# Tuning a nanobody against the HigB toxin

The starting design was a nanobody of 117 residues with no reliably predicted position on its target. That target was HigB, the RelE-like toxin of a type II HigAB toxin-antitoxin system from Gammaproteobacteria.

Target sequence: MKVVATHRLAEAKEKFPASKTALDGWFRIMNFTDFPSELALRQSFAEMRNSGNEYWFLVPGTTLLLKAMINFKAQVAMVKDIRPGVL

Starting nanobody: QVQLQESGGGLVQAGGSLRLSCAASGSIIRTLAVGWYRQAPGKQRELVAVIYRGFRDSADSVKGRFTISRDNAKNTVYLQMDSLRPEDTAVYYCNAENVLKLGVFYWGQGTQVTVSS

A model of the two together, with the target as the first chain:
């Protein structure tokens, strides 16, 4: 899948430097793996939920929620927001 | 390396229309993810719309009113803004991103859009 709006990831790494490695990990999995369905995503991300095409990920090992819009047909994940939170 | 030139901003009455342009040089725009962002005074910058290949999406606040498009021959991305409201008043920024490399993105200088009641 291709991750777009990645300036939000860059900003989050500046704002939450302790989460830098975990955010890079989320990007690497998302950007370099094909996910044909929501089921396939859940095999790689234990802590996630969605409403329609909007997805929330608890970034592993952090308190950060990453919100993304995901289009499976286009294989695109757009970063919408990254902030502290709970699922 | 990649340069983005924004144009088309200005003052418009509520209910009016504007078309913003983002012309690219130094790269082929159809290979980039291109987005329009806006920042109102005292607010964080927010994504308005994005285009990448056949994918297009827009923020809920502008859905049905704003349309993003690309003209590959002119190496330009457009934001058509219809039914403008005073809350759409902001500086609008074009952003281009190389989806193959993390942290490789480019910003334009911004264009002011002011919507009067």
């Amino acid at each position: 899948m291709k991750v777009v709006a990645t300036h939000r990831l860059a900003e989050a790494k500046e704002k939450f430097p302790a989460s830098k490695t975990a955010l890079d990990g989320w990007f690497r999995i998302m950007n370099f793996t094909d996910f044909p369905s929501e089921l396939a995503l859940r095999q790689s991300f234990a802590e996630m939920r969605n409403s329609g095409n909007e997805y929330w990920f608890l970034v592993p090992g952090t308190t950060l929620l990453l919100k993304a819009m995901i289009n499976f047909k286009a294989q695109v994940a757009m970063v919408k927001d990254i902030r502290p939170g709970v699922l | 390396q990649v340069q983005l030139q924004e144009s088309g901003g200005g003052l418009v009455q509520a209910g009016g229309s504007l078309r913003l342009s983002c012309a690219a040089s130094g790269s082929i725009i159809r290979t980039l993810a291109v987005g329009w962002y806006r920042q109102a005074p005292g607010k964080q910058r927010e994504l308005v719309a994005v285009i990448y290949r056949g994918f297009r999406d827009s923020a809920d606040s502008v859905k049905g009113r704003f349309t993003i498009s690309r003209d590959n021959a002119k190496n330009t991305v457009y934001l058509q803004m219809d039914s403008l409201r005073p809350e759409d008043t902001a500086v609008y920024y074009c952003n281009a991103e190389n989806v193959l490399k993390l942290g490789v993105f480019y910003w334009g200088q911004g264009t002011q859009v002011t919507v009067s009641s």

Every structure, and the effect of every change, was inferred by computation rather than measured. Residues are numbered sequentially along each chain, not by an antibody convention.

## 1. A to I at position 33

The first mutant changed A to I at position 33, in the binder's CDR1 loop, and was predicted to bind worse than the starting design. Isoleucine is much bulkier than alanine, but neither design could be placed with confidence, so contacts could not explain the result. The starting design remained the current lead.

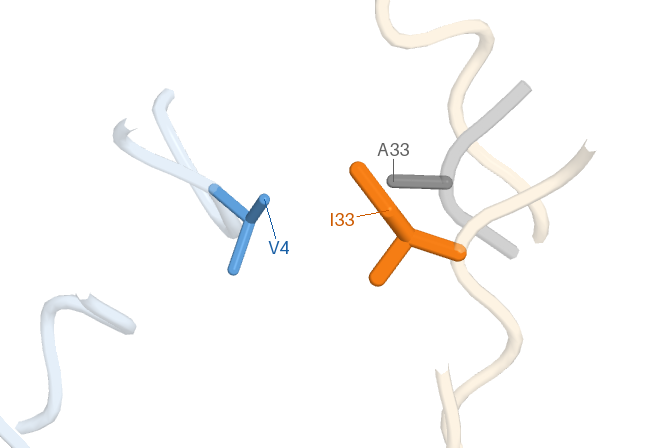
A to I at position 33 beside target V4, with the old side chain in gray, the new one in orange and the target residue in blue. Throughout, dashed lines are the polar contacts of just the one model drawn; the discussion ignores those that don't recur across predictions.

## 2. D to F at position 57

With D to F at position 57, in CDR2, predicted affinity increased greatly. The nanobody now took up a definite position, with F57 resting against M69 and M78, both in strands of the target. Flexible, nonpolar methionines fit well around an aromatic ring and offer little to a charged aspartate, so the ring probably supplied a hydrophobic anchor. This mutant became the current lead.

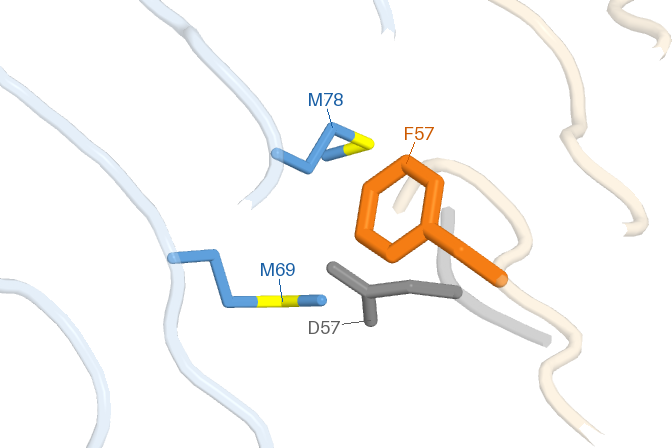
D to F at position 57, with target M69 and M78.

## 3. G to D at position 54 and L to E at position 100

Together, G to D at position 54 in CDR2 and L to E at position 100 in CDR3 were computed to be favorable. Position 54 made no consistent contact before or after. Binder L100 had grazed target K2, N31 and F32, whereas E100 grazed only K2. An acid near that lysine may have helped, although the effects of the two changes could not be separated. Both were carried forward.

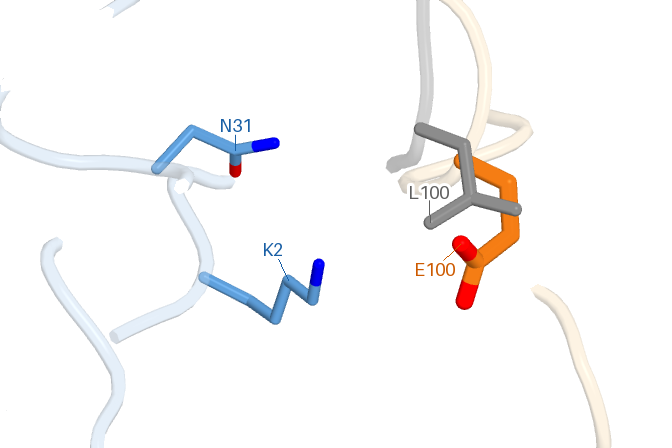
L to E at position 100, with target K2 and N31.

## 4. A to P at position 33 and Y to R at position 52

The next mutant combined A to P at position 33 with Y to R at position 52, in CDR2, and its predicted affinity was far lower. In the current lead, A33 lay against target V4, while Y52 covered the target's strand residues K2, V4 and V76. The mutant had no dependable placement. Proline may have distorted the backbone, or arginine may have suited this patch poorly. Neither change was kept.

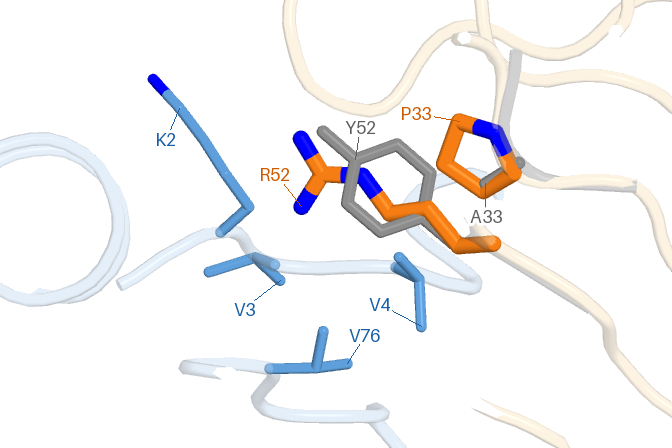
A to P at position 33 and Y to R at position 52, laid onto the earlier design's pose, with target K2, V3, V4 and V76.

## 5. G to D at position 103

Changing G to D at position 103, in CDR3, increased predicted affinity. The glycine had no regular partner, but D103 formed a salt bridge with K13 on a target helix, which apparently outweighed the nearby like charge of target D24. Elsewhere, binder F105 gained contact with target T6, and binder F55 lost contact with target M78. The mutant became the current lead.

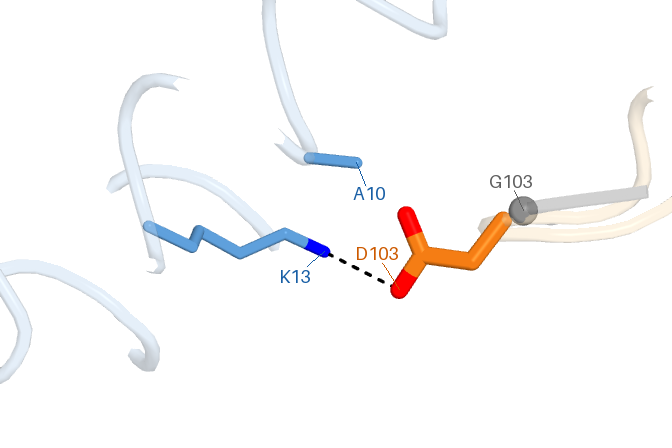
G to D at position 103, with target A10 and K13.

## 6. Y to R at position 52

On its own, Y to R at position 52 was computed to be strongly unfavorable. The arginine still lay against target K2 but gave up the tyrosine's contacts with target V4 and V76. Losing nonpolar packing while bringing a positive charge beside a lysine probably accounted for the cost. The current lead kept Y52.

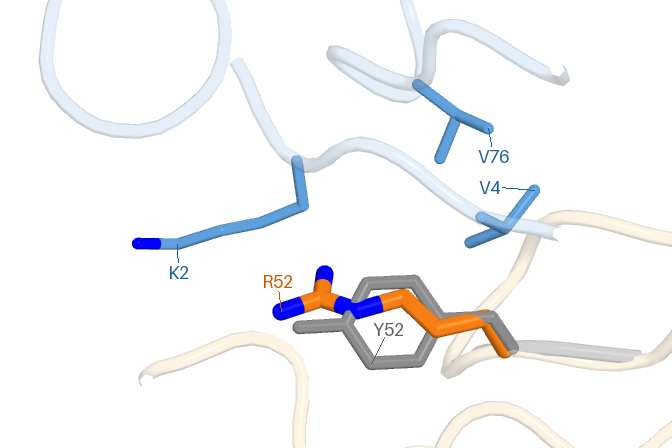
Y to R at position 52, with target K2, V4 and V76.

## 7. Y to F at position 52 and F to M at position 55

A mutant carrying Y to F at position 52 and F to M at position 55, both in CDR2, was predicted to bind much worse. Binder F52 kept all the tyrosine's partners. Binder F55 had spanned target M69, N71, A74 and V76, but M55 reached only A74 and V76, and binder F105 also parted from target T6. The contacts pointed toward position 55, though a double change could not establish that. The pair was discarded.

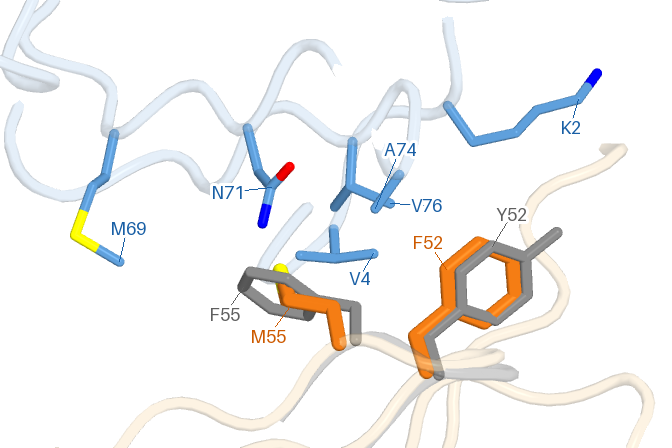
Y to F at position 52 and F to M at position 55, with target K2, V4, M69, N71, A74 and V76.

## 8. E to Y at position 97

After E to Y at position 97, in CDR3, predicted affinity decreased sharply. Binder E97 had lain along target V4, A5 and T6, hydrogen bonding to the backbone of A5 and T6 and to the T6 side chain. Tyrosine still touched V4 and T6 but bonded instead to the target backbone at V3, V4 and A5, and binder V50 lost contact with target M78. A single hydroxyl on a rigid ring was probably a poor substitute for a carboxylate, which can accept hydrogen bonds through both oxygens. E97 stayed.

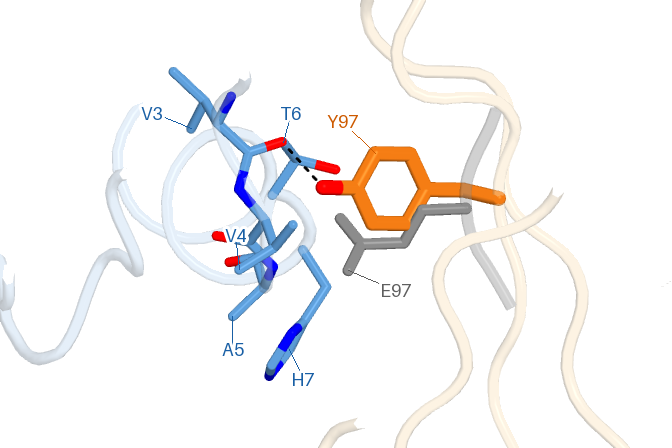
E to Y at position 97, with target V3 through H7.

## 9. L to Y at position 102

The change of L to Y at position 102, in CDR3, gave a much lower predicted affinity. Both side chains rested on the target's helical residues D24 and F27, and the only contact lost was between binder F105 and target T6. The larger ring may have fitted awkwardly, but the contacts did little to explain so large an effect. The current lead was unchanged.

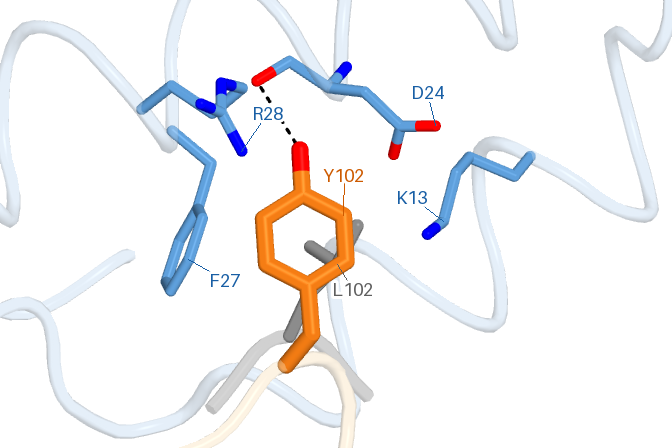
L to Y at position 102, with target K13, D24, F27 and R28.

## 10. F to M at position 55

Made alone, F to M at position 55 was computed to be highly unfavorable. Methionine kept target N71, A74 and V76 but lost M69. Binder V50 and F105 also slipped away from target M78 and T6, respectively. This change was thus enough for a large loss like that of mutant 7, perhaps because a broad, rigid ring spans the patch better than a narrow, flexible chain. F55 was retained.

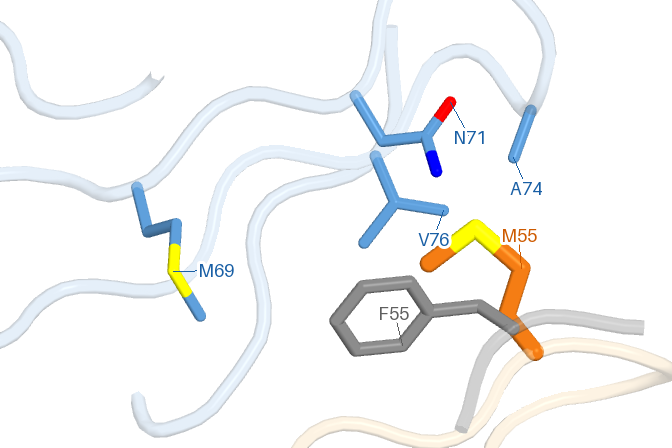
F to M at position 55, with target M69, N71, A74 and V76.

## 11. L to N at position 102

With L to N at position 102, the nanobody was predicted to bind worse. Asparagine stayed against target F27 and exchanged leucine's packing against target D24 for a hydrogen bond, while binder F105 lost target T6. A polar group must shed water to make such a bond, and the return may not have covered the loss of nonpolar surface beside F27. The current lead kept L102.

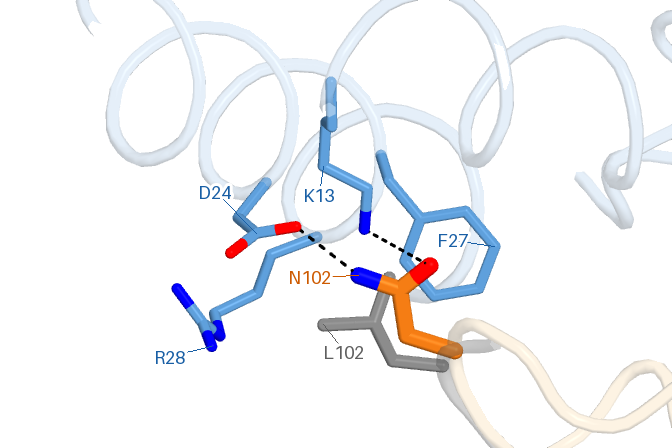
L to N at position 102, with target K13, D24, F27 and R28.

## 12. Y to D at position 52

Changing Y to D at position 52 greatly decreased predicted affinity. Whereas tyrosine had covered target K2, V4 and V76, the aspartate mutant could not be placed reliably at all. An acid might seem a natural partner for K2, but both charges had now fared badly here, suggesting that covering the valines mattered more. The change was dropped.

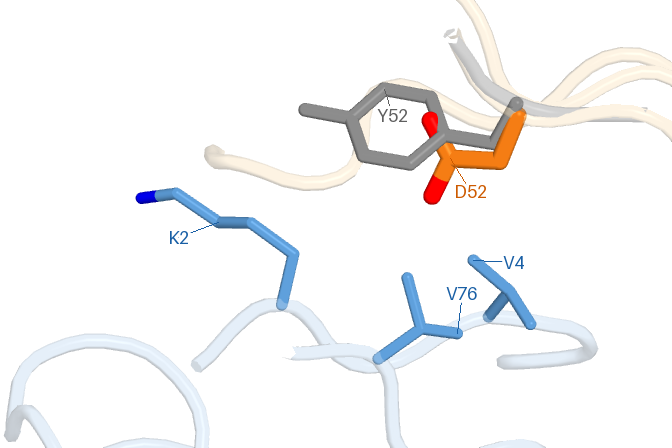
Y to D at position 52, laid onto the earlier design's pose, with target K2, V4 and V76.

## 13. K to Y at position 101

K to Y at position 101, in CDR3, left predicted affinity essentially unchanged. Either side chain only brushed target F27, consistent with a position at the rim of the interface. Binder F105 lost target T6 here too, so that loss alone was unlikely to explain the earlier decreases. The change was not adopted.

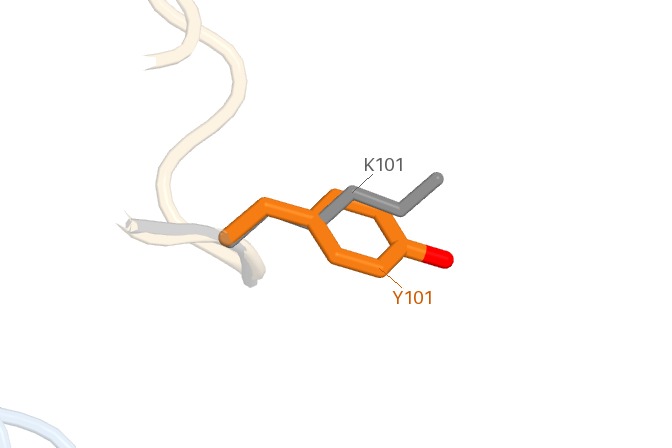
K to Y at position 101, with no target residue near enough to be drawn.

## 14. F to V at position 57 and V to N at position 99

For the combination of F to V at position 57 and V to N at position 99, in CDR3, predicted affinity was lower. The smaller V57 still reached target M69 and M78. Binder N99 kept valine's contact with target K2 and its backbone hydrogen bond to target N31, and added a bond to the backbone of target V3.

Binder E97 gained a bond to the backbone of target H7, but binder V50, E97 and F105 lost their packing against target M78, V4 and T6, respectively. The added hydrogen bonds apparently did not make up for the lost packing. Neither change could be blamed alone, and neither was kept.

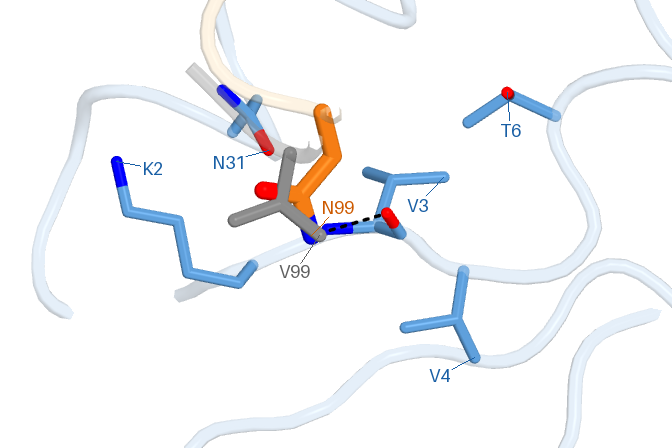
V to N at position 99, with target K2, V3, V4, T6 and N31.

## 15. F to H at position 105

The change of F to H at position 105, in CDR3, was computed to be unfavorable. Phenylalanine had lain across T6, H7 and A10 on a target helix. Histidine kept the first two and hydrogen bonded to T6, but no longer reached A10. The larger, less polar ring seemed to cover this helix better, and F105 stayed.

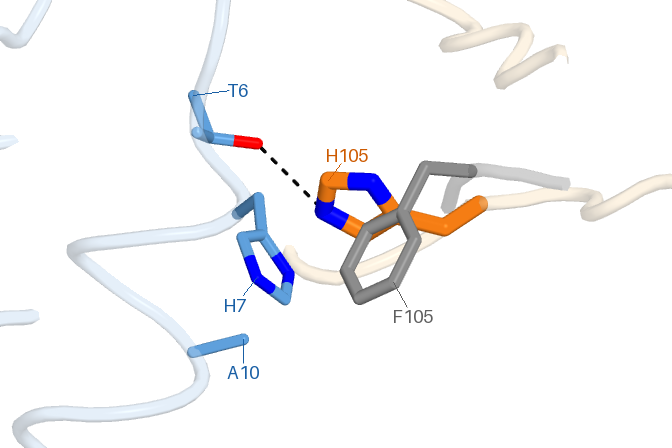
F to H at position 105, with target T6, H7 and A10.

## 16. F to L at position 57

The mutant with F to L at position 57 was predicted to bind worse. Phenylalanine had bridged target M69 and M78, whereas leucine touched only M78, and binder V50 lost its own contact with that residue. Since valine had reached both methionines in mutant 14, length alone was probably not the issue, and the ring's broad face may have been its advantage. F57 was retained.

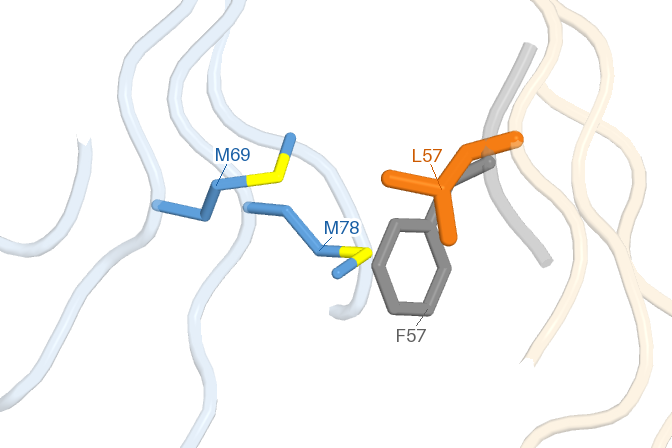
F to L at position 57, with target M69 and M78.

## 17. Y to F at position 52

By itself, Y to F at position 52 was computed to be about neutral. Both rings covered target K2, V4 and V76, suggesting that the ring did the work and the hydroxyl was dispensable. Together with mutant 10, this traced the loss in mutant 7 mainly to position 55. The current lead kept Y52.

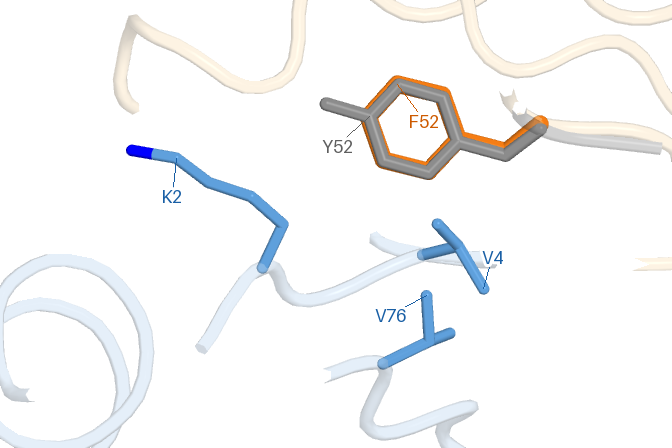
Y to F at position 52, with target K2, V4 and V76.

## 18. K to Y at position 101 and L to Y at position 102

When K to Y at position 101 was paired with L to Y at position 102, predicted affinity decreased steeply. Binder Y101 had no lasting contact, where lysine had skimmed target F27. Binder Y102 stayed against target D24 and F27 and added hydrogen bonds to target K13 and D24. Binder D103 was no longer close to target D24, and binder F105 lost target T6.

Several of these shifts looked helpful, so the contacts did not explain the outcome. The single changes in mutants 9 and 13 implicated Y102. Neither change was carried forward.

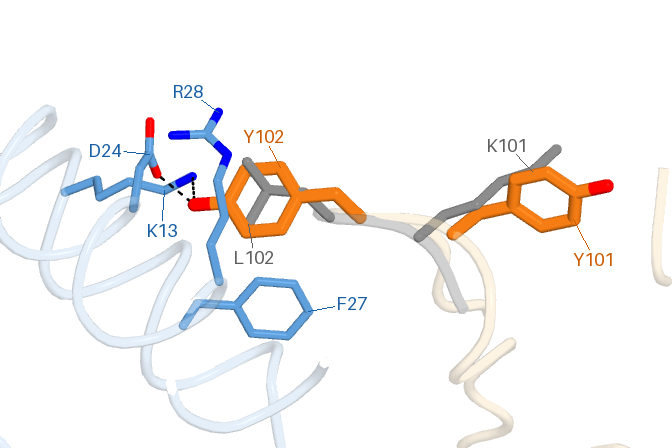
K to Y at position 101 and L to Y at position 102, with target K13, D24, F27 and R28.

## The final design and what the target favors

The best design overall was mutant 5, which was predicted to bind far better than the start and had a confidently modelled interface. It carried G to D at position 54, D to F at position 57, L to E at position 100 and G to D at position 103.

Final nanobody: QVQLQESGGGLVQAGGSLRLSCAASGSIIRTLAVGWYRQAPGKQRELVAVIYRDFRFSADSVKGRFTISRDNAKNTVYLQMDSLRPEDTAVYYCNAENVEKLDVFYWGQGTQVTVSS

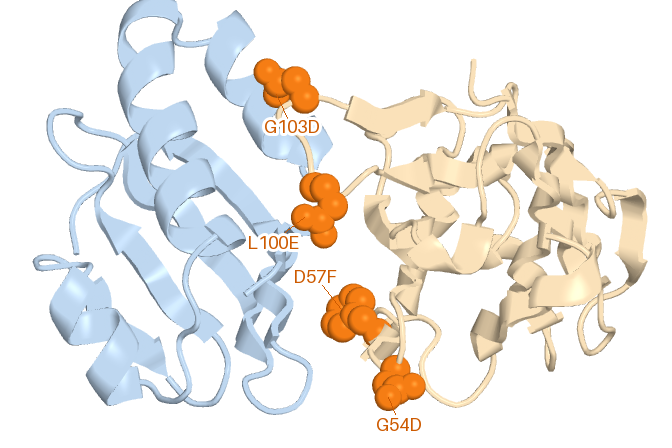
The final complex, with the target in pale blue, the binder in pale orange and the side chains that differ from the start as orange spheres.

The predictions favored aromatic rings in CDR2, laid over the target's largely nonpolar strands: F57 on target M69 and M78, F55 across target M69, N71, A74 and V76, and either Y or F at position 52 on target K2, V4 and V76. Around them, binder A33 touched target V4, binder L47 and V50 met target M78, and framework Y37 and W107 met target H7, although the last four binder positions were never varied.

In CDR3, the predictions favored glutamate at position 97 for hydrogen bonding to target A5 and T6, leucine at 102 against target D24 and F27, and phenylalanine at 105 along target T6, H7 and A10. Acids suited the target's lysines, with binder D103 paired to K13 and, in the final model, binder E100 paired to K2, though E100 was never tested alone. Position 101 tolerated tyrosine without gain.

The computed results argued against a charge at position 52, nonaromatic replacements at 55 or 57, tyrosine at 97 or 102, and trading nonpolar packing for a hydrogen bond at 102 or 105. With less certainty, they also favored keeping position 33 as a small alanine.